# Exploring a minibinder's interface with gluconokinase

The target is gluconokinase from Gigasporaceae, possibly a single domain of it.

Target sequence: MSKVQAKMFVLMGPCGCGKSFLGKLISQELKITFIEGDELHSESNINKMKSKIPLEDSDRYPWLQAIIDKATKLANEKNSPCILISCSALKFSYRNFLRKNLIEQNIIVWFIYLKVDKQILKERMQKRDNHFMVVDMLESQFKDLEEPNNEENTVIIEADNNTDLVKKVIVENMKVSSAIY

Starting binder sequence: MDEIIDRLEALYDVYAEAFAQRNRGNRGFLRSQAFNLRKAHRRAERRLPRSDPRWRALRRRIERFLASVERALAR

The two are predicted to dock like this:
């Protein structure tokens, strides 16, 4: 049997932009595997986030490697042609690390940037009981954020809009990306 | 070939409907529409024969739509 190249779609953006919420909805609609990227953090990273200490690059790369390992396992063992994952992926270097390592595993990655105004994100975070994230950490994430405006295999989604419309736009962009590339 | 055209048309339809209904004043949404649809259009143009009548018709609709979005952004 020929092996089909797997595709991974990364819902990216700062905390509160809707990665987990939208990921679950899309996974249910398209019947594809959804991975909560935050569940792949080390205990050390989880403790830093609970203590409201922002993660640094040295904290992030082992986490990104865990994501690569999980996606590779799923692509190989389950023969899953499409994987959806939540991952902030705020810096170009993080996104490029994922791209380079996943293509070596025959996995093409697309980043779906969920763009939301910072003030709206602050309001969302203030309404939630966050075990790992607080409003003050949002500022650190915006400082780290390098928007993927000119990157290959990237879709920009204005996510401050009606949920059904945002989901529909994401799904149709995923379908187009899969067909064209 | 038809799969690419079908999926690009579906994306166009979603954006055109959203633009018609409520989102003309949301500049961020307008910019993301233009960015995503232009990229997809450009990639499809590399894959599809210029002479295909379905593609030619869809290309004209996309170009008109993008012009409408640009006019909205200029205001």
């Amino acid at each position: 049997m020929s092996k089909v190249q797997a595709k991974m779609f990364v819902l990216m953006g700062p905390c509160g932009c809707g990665k987990s919420f939208l990921g679950k909805l899309i996974s249910q609609e398209l019947k594809i595997t959804f991975i909560e990227g935050d569940e792949l953090h080390s205990e050390s990273n989880i403790n830093k986030m609970k203590s409201k200490i922002p993660l640094e690059d040295s904290d992030r790369y082992p986490w990104l490697q865990a994501i690569i390992d999980k996606a590779t396992k799923l692509a190989n063992e389950k023969n899953s042609p499409c994987i959806l994952i939540s991952c902030s992926a705020l810096k170009f270097s993080y996104r490029n690390f994922l791209r380079k390592n996943l293509i070596e595993q025959n996995i093409i990655v697309w980043f779906i940037y969920l763009k939301v105004d910072k003030q709206i994100l602050k309001e969302r975070m203030q309404k939630r009981d966050n075990h790992f994230m607080v409003v003050d950490m949002l500022e650190s994430q915006f400082k780290d954020l390098e928007e993927p405006n000119n990157e290959e295999n990237t879709v920009i989604i204005e996510a401050d809009n009606n949920t059904d419309l945002v989901k529909k736009v994401i799904v149709e962009n995923m379908k187009v990306s899969s067909a064209i590339y | 070939m038809d799969e690419i055209i079908d999926r690009l048309e579906a994306l166009y339809d979603v954006y055109a409907e959203a633009f018609a209904q409520r989102n003309r004043g949301n500049r961020g949404f307008l910019r993301s529409q233009a960015f995503n649809l232009r990229k997809a259009h450009r990639r499809a143009e590399r894959r599809l024969p210029r002479s295909d009548p379905r593609w030619r018709a869809l290309r004209r609709r996309i170009e008109r739509f993008l012009a409408s979005v640009e006019r909205a952004l200029a205001r």

All structures and binding outcomes here are computational estimates, and none has been measured.

## 1. What happens with methionine in place of the binder's Arg7 and phenylalanine in place of its Ala10?

Prediction: The design ranks far below the parent sequence, meaning the best design so far. In the parent, Arg7 on helix 1 rests against the target's Lys175, Val176 and Ala179, while Ala10 grazes target Glu172. The variant cannot be placed reliably, so contacts cannot explain the drop. Replacements carry forward only when they rank higher, so these are discarded.

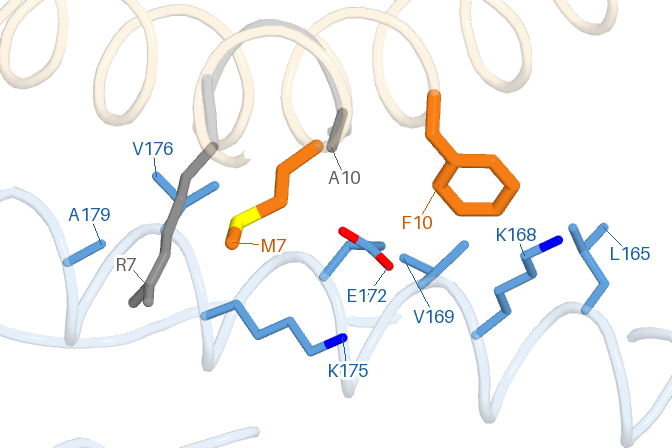
Methionine in place of Arg7 and phenylalanine in place of Ala10, with old side chains gray, new ones orange, and target residues including Glu172 and Val176 blue. Only one of the repeated predictions is pictured each time, with dashes for its possible hydrogen bonds; the description keeps to bonds found in a majority of the models.

## 2. How does the binder fare with alanine in place of Asn26 and tryptophan in place of Arg43?

Prediction: Predicted affinity decreases sharply. The binder's loop gives up a faint contact at position 26. On helix 2, Trp43 lies against target Ile180 and Tyr181 but lacks arginine's salt bridge to Glu152 and hydrogen bond to Asn153. Binder Arg47 also loses its hydrogen bond to the target backbone. The bulky ring may disturb this region, though neither replacement is tested alone.

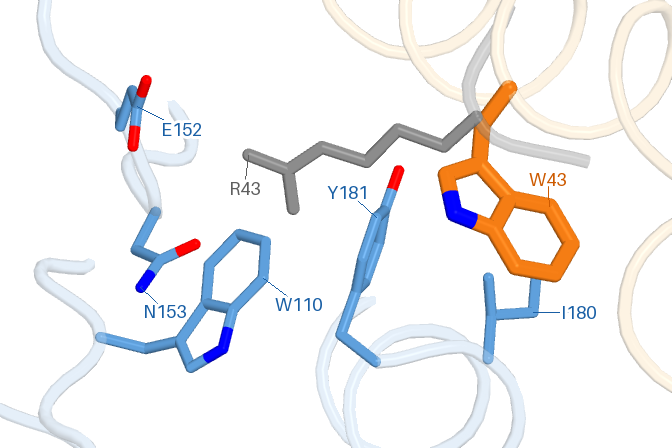
Tryptophan in place of Arg43, with target Glu152, Asn153, Ile180 and Tyr181.

## 3. What does histidine in place of the binder's Leu8 do?

Prediction: The model finds binding much less likely. His8 sits against target Val176, which leucine only brushes. Despite some gains elsewhere, binder Glu3, Phe35 and Arg43 each lose a contact, suggesting that a polar ring here shifts how the helices sit.

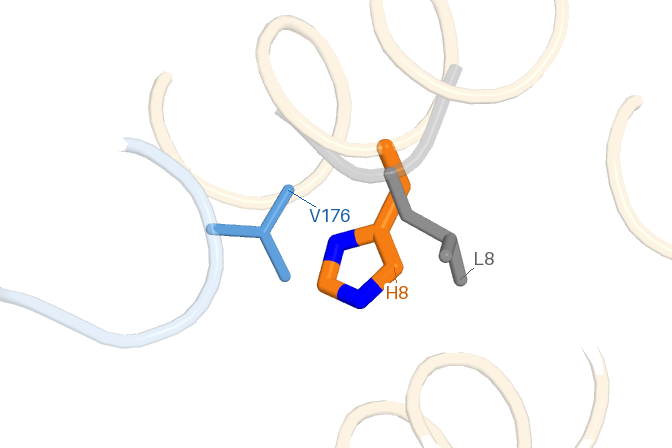
Histidine in place of Leu8, with target Val176.

## 4. What about glutamine in place of the binder's Arg7?

Prediction: This step ranks lower. Glutamine still meets target Lys175, Val176 and Ala179, but binder Ile4 loses touch with Ala179. The longer arginine may cover this stretch of target helix better.

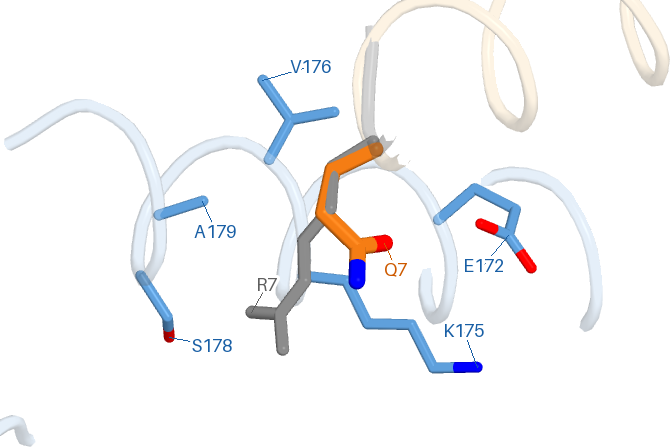
Glutamine in place of Arg7, with target Lys175, Val176 and Ala179.

## 5. How does the binder respond to lysine in place of Phe29?

Prediction: The replacement is predicted to be damaging. Lysine keeps contact with target Glu158 and adds a salt bridge to Asp160, but leaves Leu165. The new charge pair apparently cannot make up for an aromatic ring against that hydrophobic side chain.

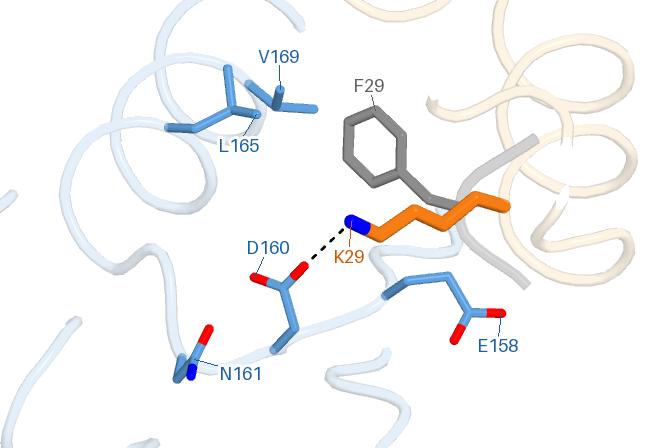
Lysine in place of Phe29, with target Glu158, Asp160 and Leu165.

## 6. What follows from isoleucine in place of the binder's Ala18?

Prediction: Modelled affinity decreases. Both residues touch target Leu165, so the contacts offer no clear cause. A branched side chain may fit poorly where a methyl group suffices.

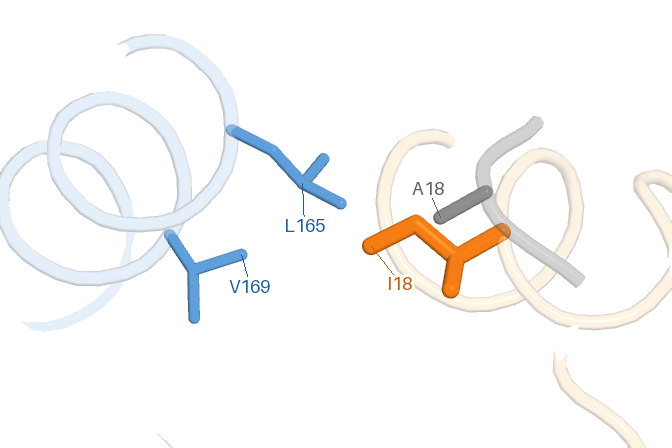
Isoleucine in place of Ala18, with target Leu165 and Val169.

## 7. What is the effect of isoleucine in place of the binder's Arg47?

Prediction: It is predicted to be tolerated, ranking about level, and the parent sequence stays. A hydrogen bond to the backbone of target Ile180 gives way to nonpolar contact with the same residue, plausibly an even trade.

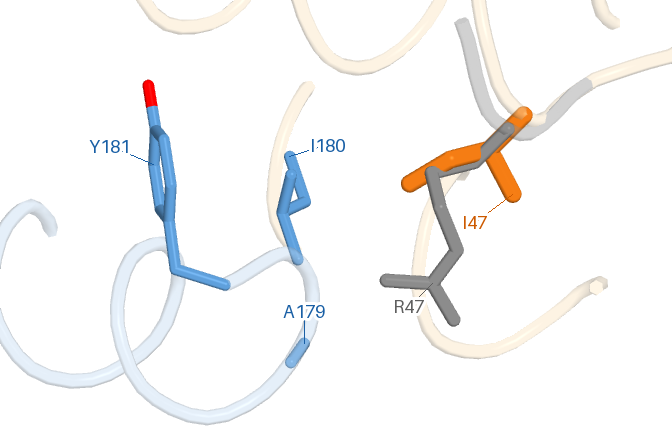
Isoleucine in place of Arg47, with target Ala179, Ile180 and Tyr181.

## 8. Where does the binder rank with valine in place of Leu11 and tyrosine in place of Arg47?

Prediction: It ranks far lower. Leu11 spans target Glu172, Asn173 and Val176, whereas the shorter valine misses Asn173. Tyr47 exchanges the backbone hydrogen bond for packing against target Ile180. Isoleucine makes that exchange harmlessly, which casts suspicion on valine, but tyrosine's bulk could also matter.

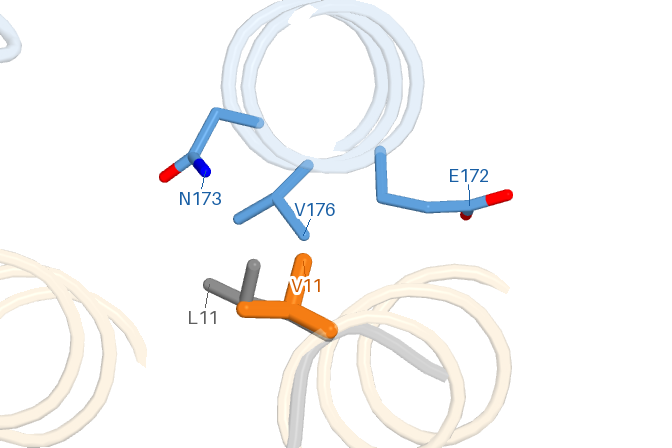
Valine in place of Leu11, with target Glu172, Asn173 and Val176.

## 9. What comes of arginine in place of the binder's Glu3?

Prediction: Binding becomes less likely, by the model. Glutamate rests on target Ala179, which arginine hardly reaches, and binder Arg43 loses its salt bridge to target Glu152. Reversing the charge may also unsettle the start of helix 1, since helix N-termini generally favor acidic residues.

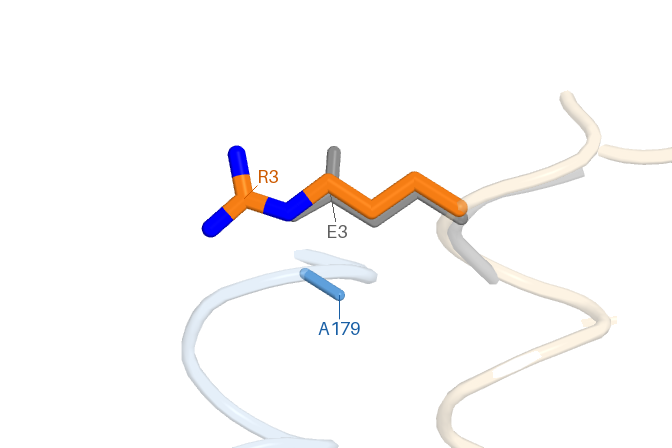
Arginine in place of Glu3, with target Ala179.

## 10. How does serine in place of the binder's Phe35 compare?

Prediction: It ranks below the parent sequence. Phenylalanine lies against target Asn149 and Ile156, while little serine makes no lasting contact. Binder Lys39 also loses its hydrogen bonds to the target backbone at Glu151 and Thr154, so the ring may steady this part of helix 2.

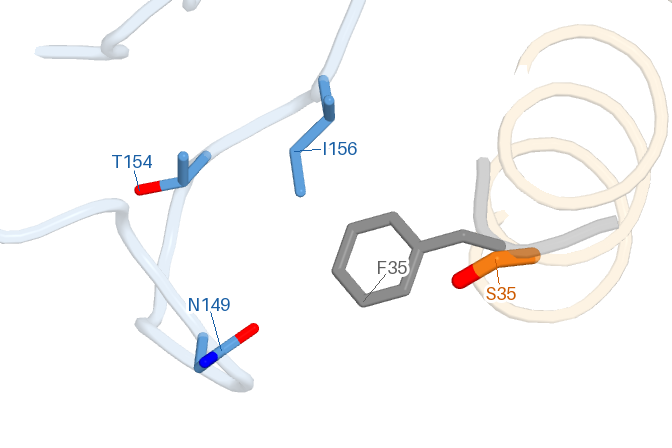
Serine in place of Phe35, with target Asn149, Thr154 and Ile156.

## 11. What if the binder has alanine in place of Ser32 and methionine in place of Ala44?

Prediction: The pair is predicted to be highly damaging. Ala32 retains contact with target Ile156, and Met44 presses on target Ile180, which alanine only skims. However, binder Ile4 loses Ile180, and Glu3 and Arg43 lose contacts too. Methionine may crowd an occupied spot, although its effect is not isolated.

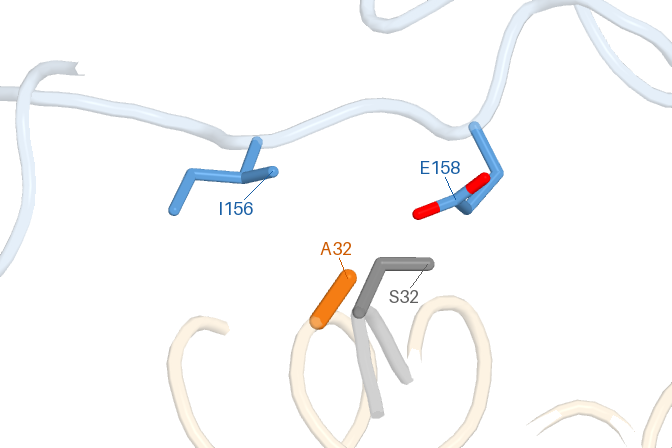
Alanine in place of Ser32, with target Ile156 and Glu158.

## 12. What does tyrosine in place of the binder's Phe35 do?

Prediction: Predicted affinity increases, and this design becomes the parent sequence. The ring stays on target Ile156 but no longer packs against Asn149. Binder Asn36 gains contact with target Val155, while Lys39 loses its hydrogen bond to the backbone of target Thr154. Tyrosine may suit the site by preserving aromatic packing while offering a hydroxyl to polar surroundings.

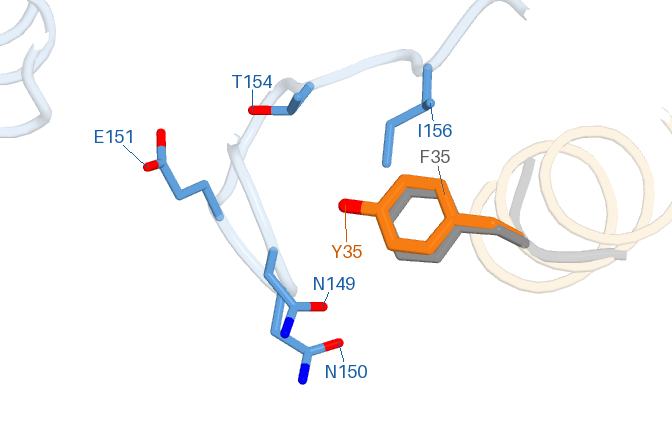
Tyrosine in place of Phe35, with target Asn149, Thr154 and Ile156.

## 13. How does the binder fare with phenylalanine in place of Ala18?

Prediction: This step ranks much lower. Phe18 touches target Leu165, as alanine does, but binder Phe29 loses its hold on that leucine. Together with the isoleucine result, this suggests that position 18 has little spare room.

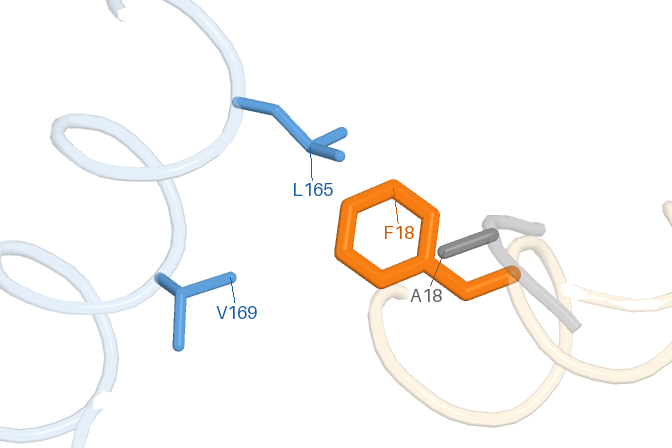
Phenylalanine in place of Ala18, with target Leu165 and Val169.

## 14. What happens to the binder with serine in place of Phe29 and alanine in place of Ser32?

Prediction: Computed affinity decreases steeply. Ser29 hydrogen bonds to target Glu158 but abandons Leu165, while Ala32 stays on target Ile156. New contacts from helix 1 do not rescue the design. The missing ring is a plausible cause, though the replacements are not separated here.

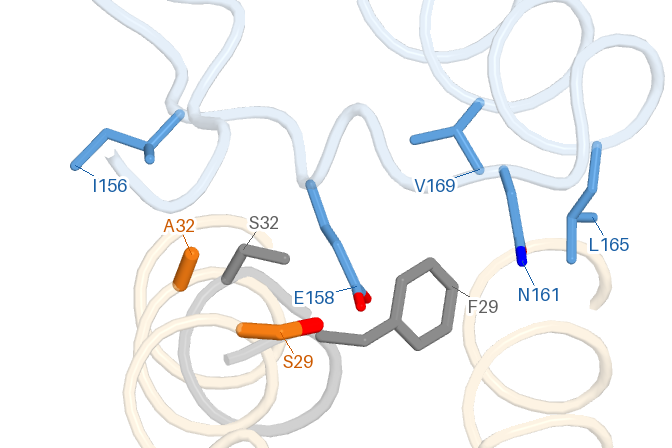
Serine in place of Phe29 and alanine in place of Ser32, with target Ile156, Glu158 and Leu165.

## 15. What about a binder with leucine in place of Ser32 and arginine in place of Tyr35?

Prediction: By the model, it is far less likely to bind. Leu32 reaches target Glu158 as well as Ile156, but Arg35 only grazes the Ile156 that tyrosine covers. Flexible, charged arginine probably substitutes poorly for a ring, though leucine's size may contribute.

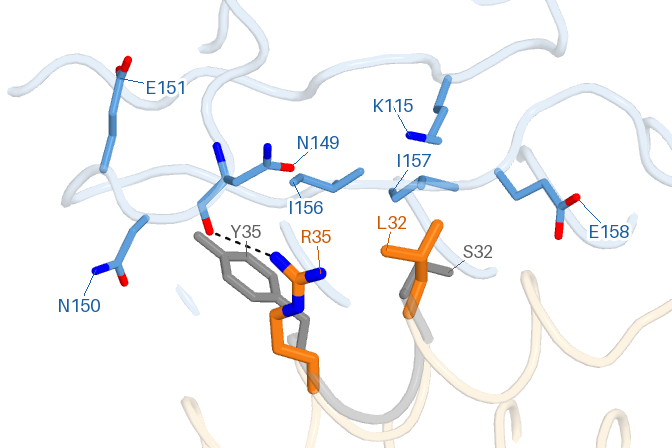
Leucine in place of Ser32 and arginine in place of Tyr35, with target Asn149, Ile156 and Glu158.

## 16. What does serine in place of the binder's Phe29 do alone?

Prediction: It ranks far below the parent sequence. Contact with target Glu158 survives and that with Leu165 disappears. Binder Glu17 gains a salt bridge to target Lys168, and binder Ser32 a hydrogen bond to Glu158, yet polar gains again seem unable to replace the hydrophobic packing.

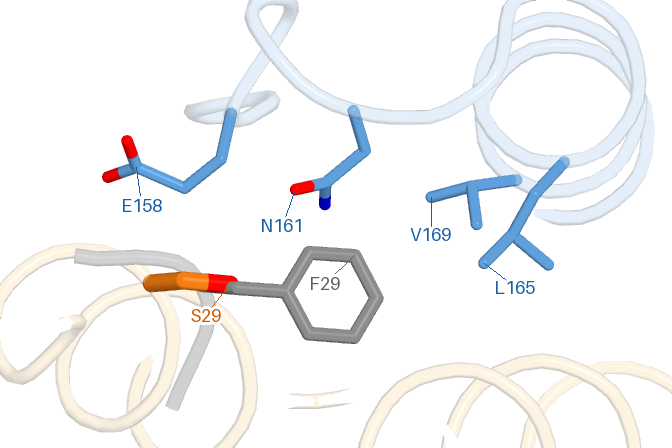
Serine in place of Phe29, with target Glu158 and Leu165.

## 17. How does the binder respond to histidine in place of Ala34 and methionine in place of Arg43?

Prediction: The pair is predicted to be advantageous, and both enter the parent sequence. Position 34 has no stable target contact before or after. Met43 keeps packing against target Ile180 while giving up arginine's salt bridge to Glu152 and its contacts with Tyr181. A slender, flexible nonpolar chain may suit Ile180 better than arginine or bulky tryptophan, but histidine could contribute indirectly.

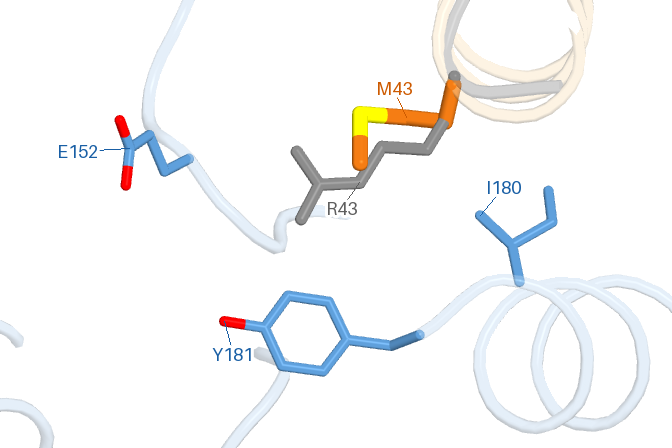
Methionine in place of Arg43, with target Glu152, Ile180 and Tyr181.

## 18. Where does the binder rank with serine in place of Phe29 and glutamate in place of Ser68?

Prediction: It ranks much lower. Ser29 loses target Leu165 and scarcely meets Glu158, and binder Lys39 loses a hydrogen bond to target Thr154. Position 68, on helix 3, makes no consistent target contact either way. Given step 16, losing Phe29 is the likelier cause.

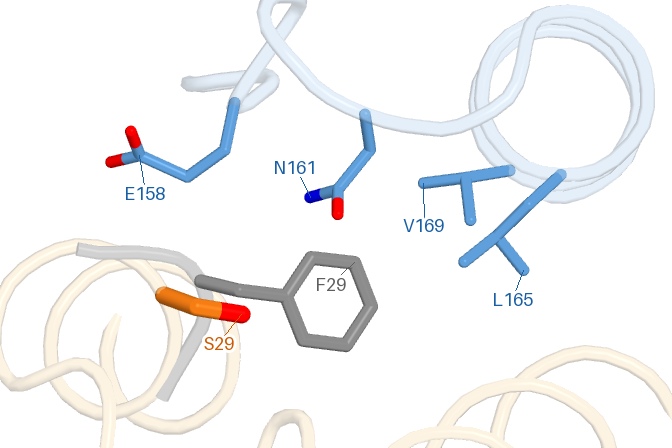
Serine in place of Phe29, with target Glu158, Asn161 and Leu165.

## What does this target want from a binder?

The best design ranks far above the start and has a confidently predicted interface. It carries histidine in place of Ala34, tyrosine in place of Phe35 and methionine in place of Arg43.

Final binder sequence: MDEIIDRLEALYDVYAEAFAQRNRGNRGFLRSQHYNLRKAHRMAERRLPRSDPRWRALRRRIERFLASVERALAR

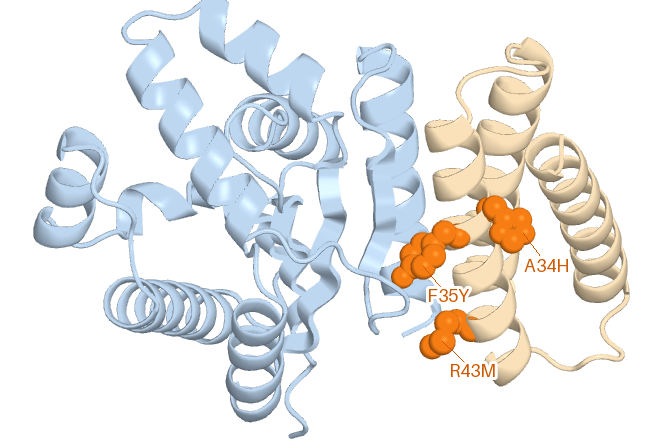
The final complex, with the target pale blue, the binder pale orange and side chains that differ from the start as orange spheres.

The predictions favor aromatic rings on binder helix 2: Phe29 against target Leu165 and Glu158, and Tyr35 against target Ile156, with a hydrogen bond to Thr154 in the final model. Nearby, binder Asn36 and Lys39 hydrogen bond to the target backbone, though neither is varied. Beside target Ile180, the favored design has methionine at 43, tested only together with His34, while position 47 accepts arginine or isoleucine.

On helix 1, the predictions favor keeping acidic Glu3, long Arg7, nonpolar Leu8 and probably Leu11 along the target helix from Glu172 to Ala179, with a small alanine at 18 facing target Leu165. They disfavor bulk at 18, possibly also at 44, and small polar or charged side chains in place of either ring. In these models, an extra salt bridge or hydrogen bond does not repay the loss of well-fitted hydrophobic contact.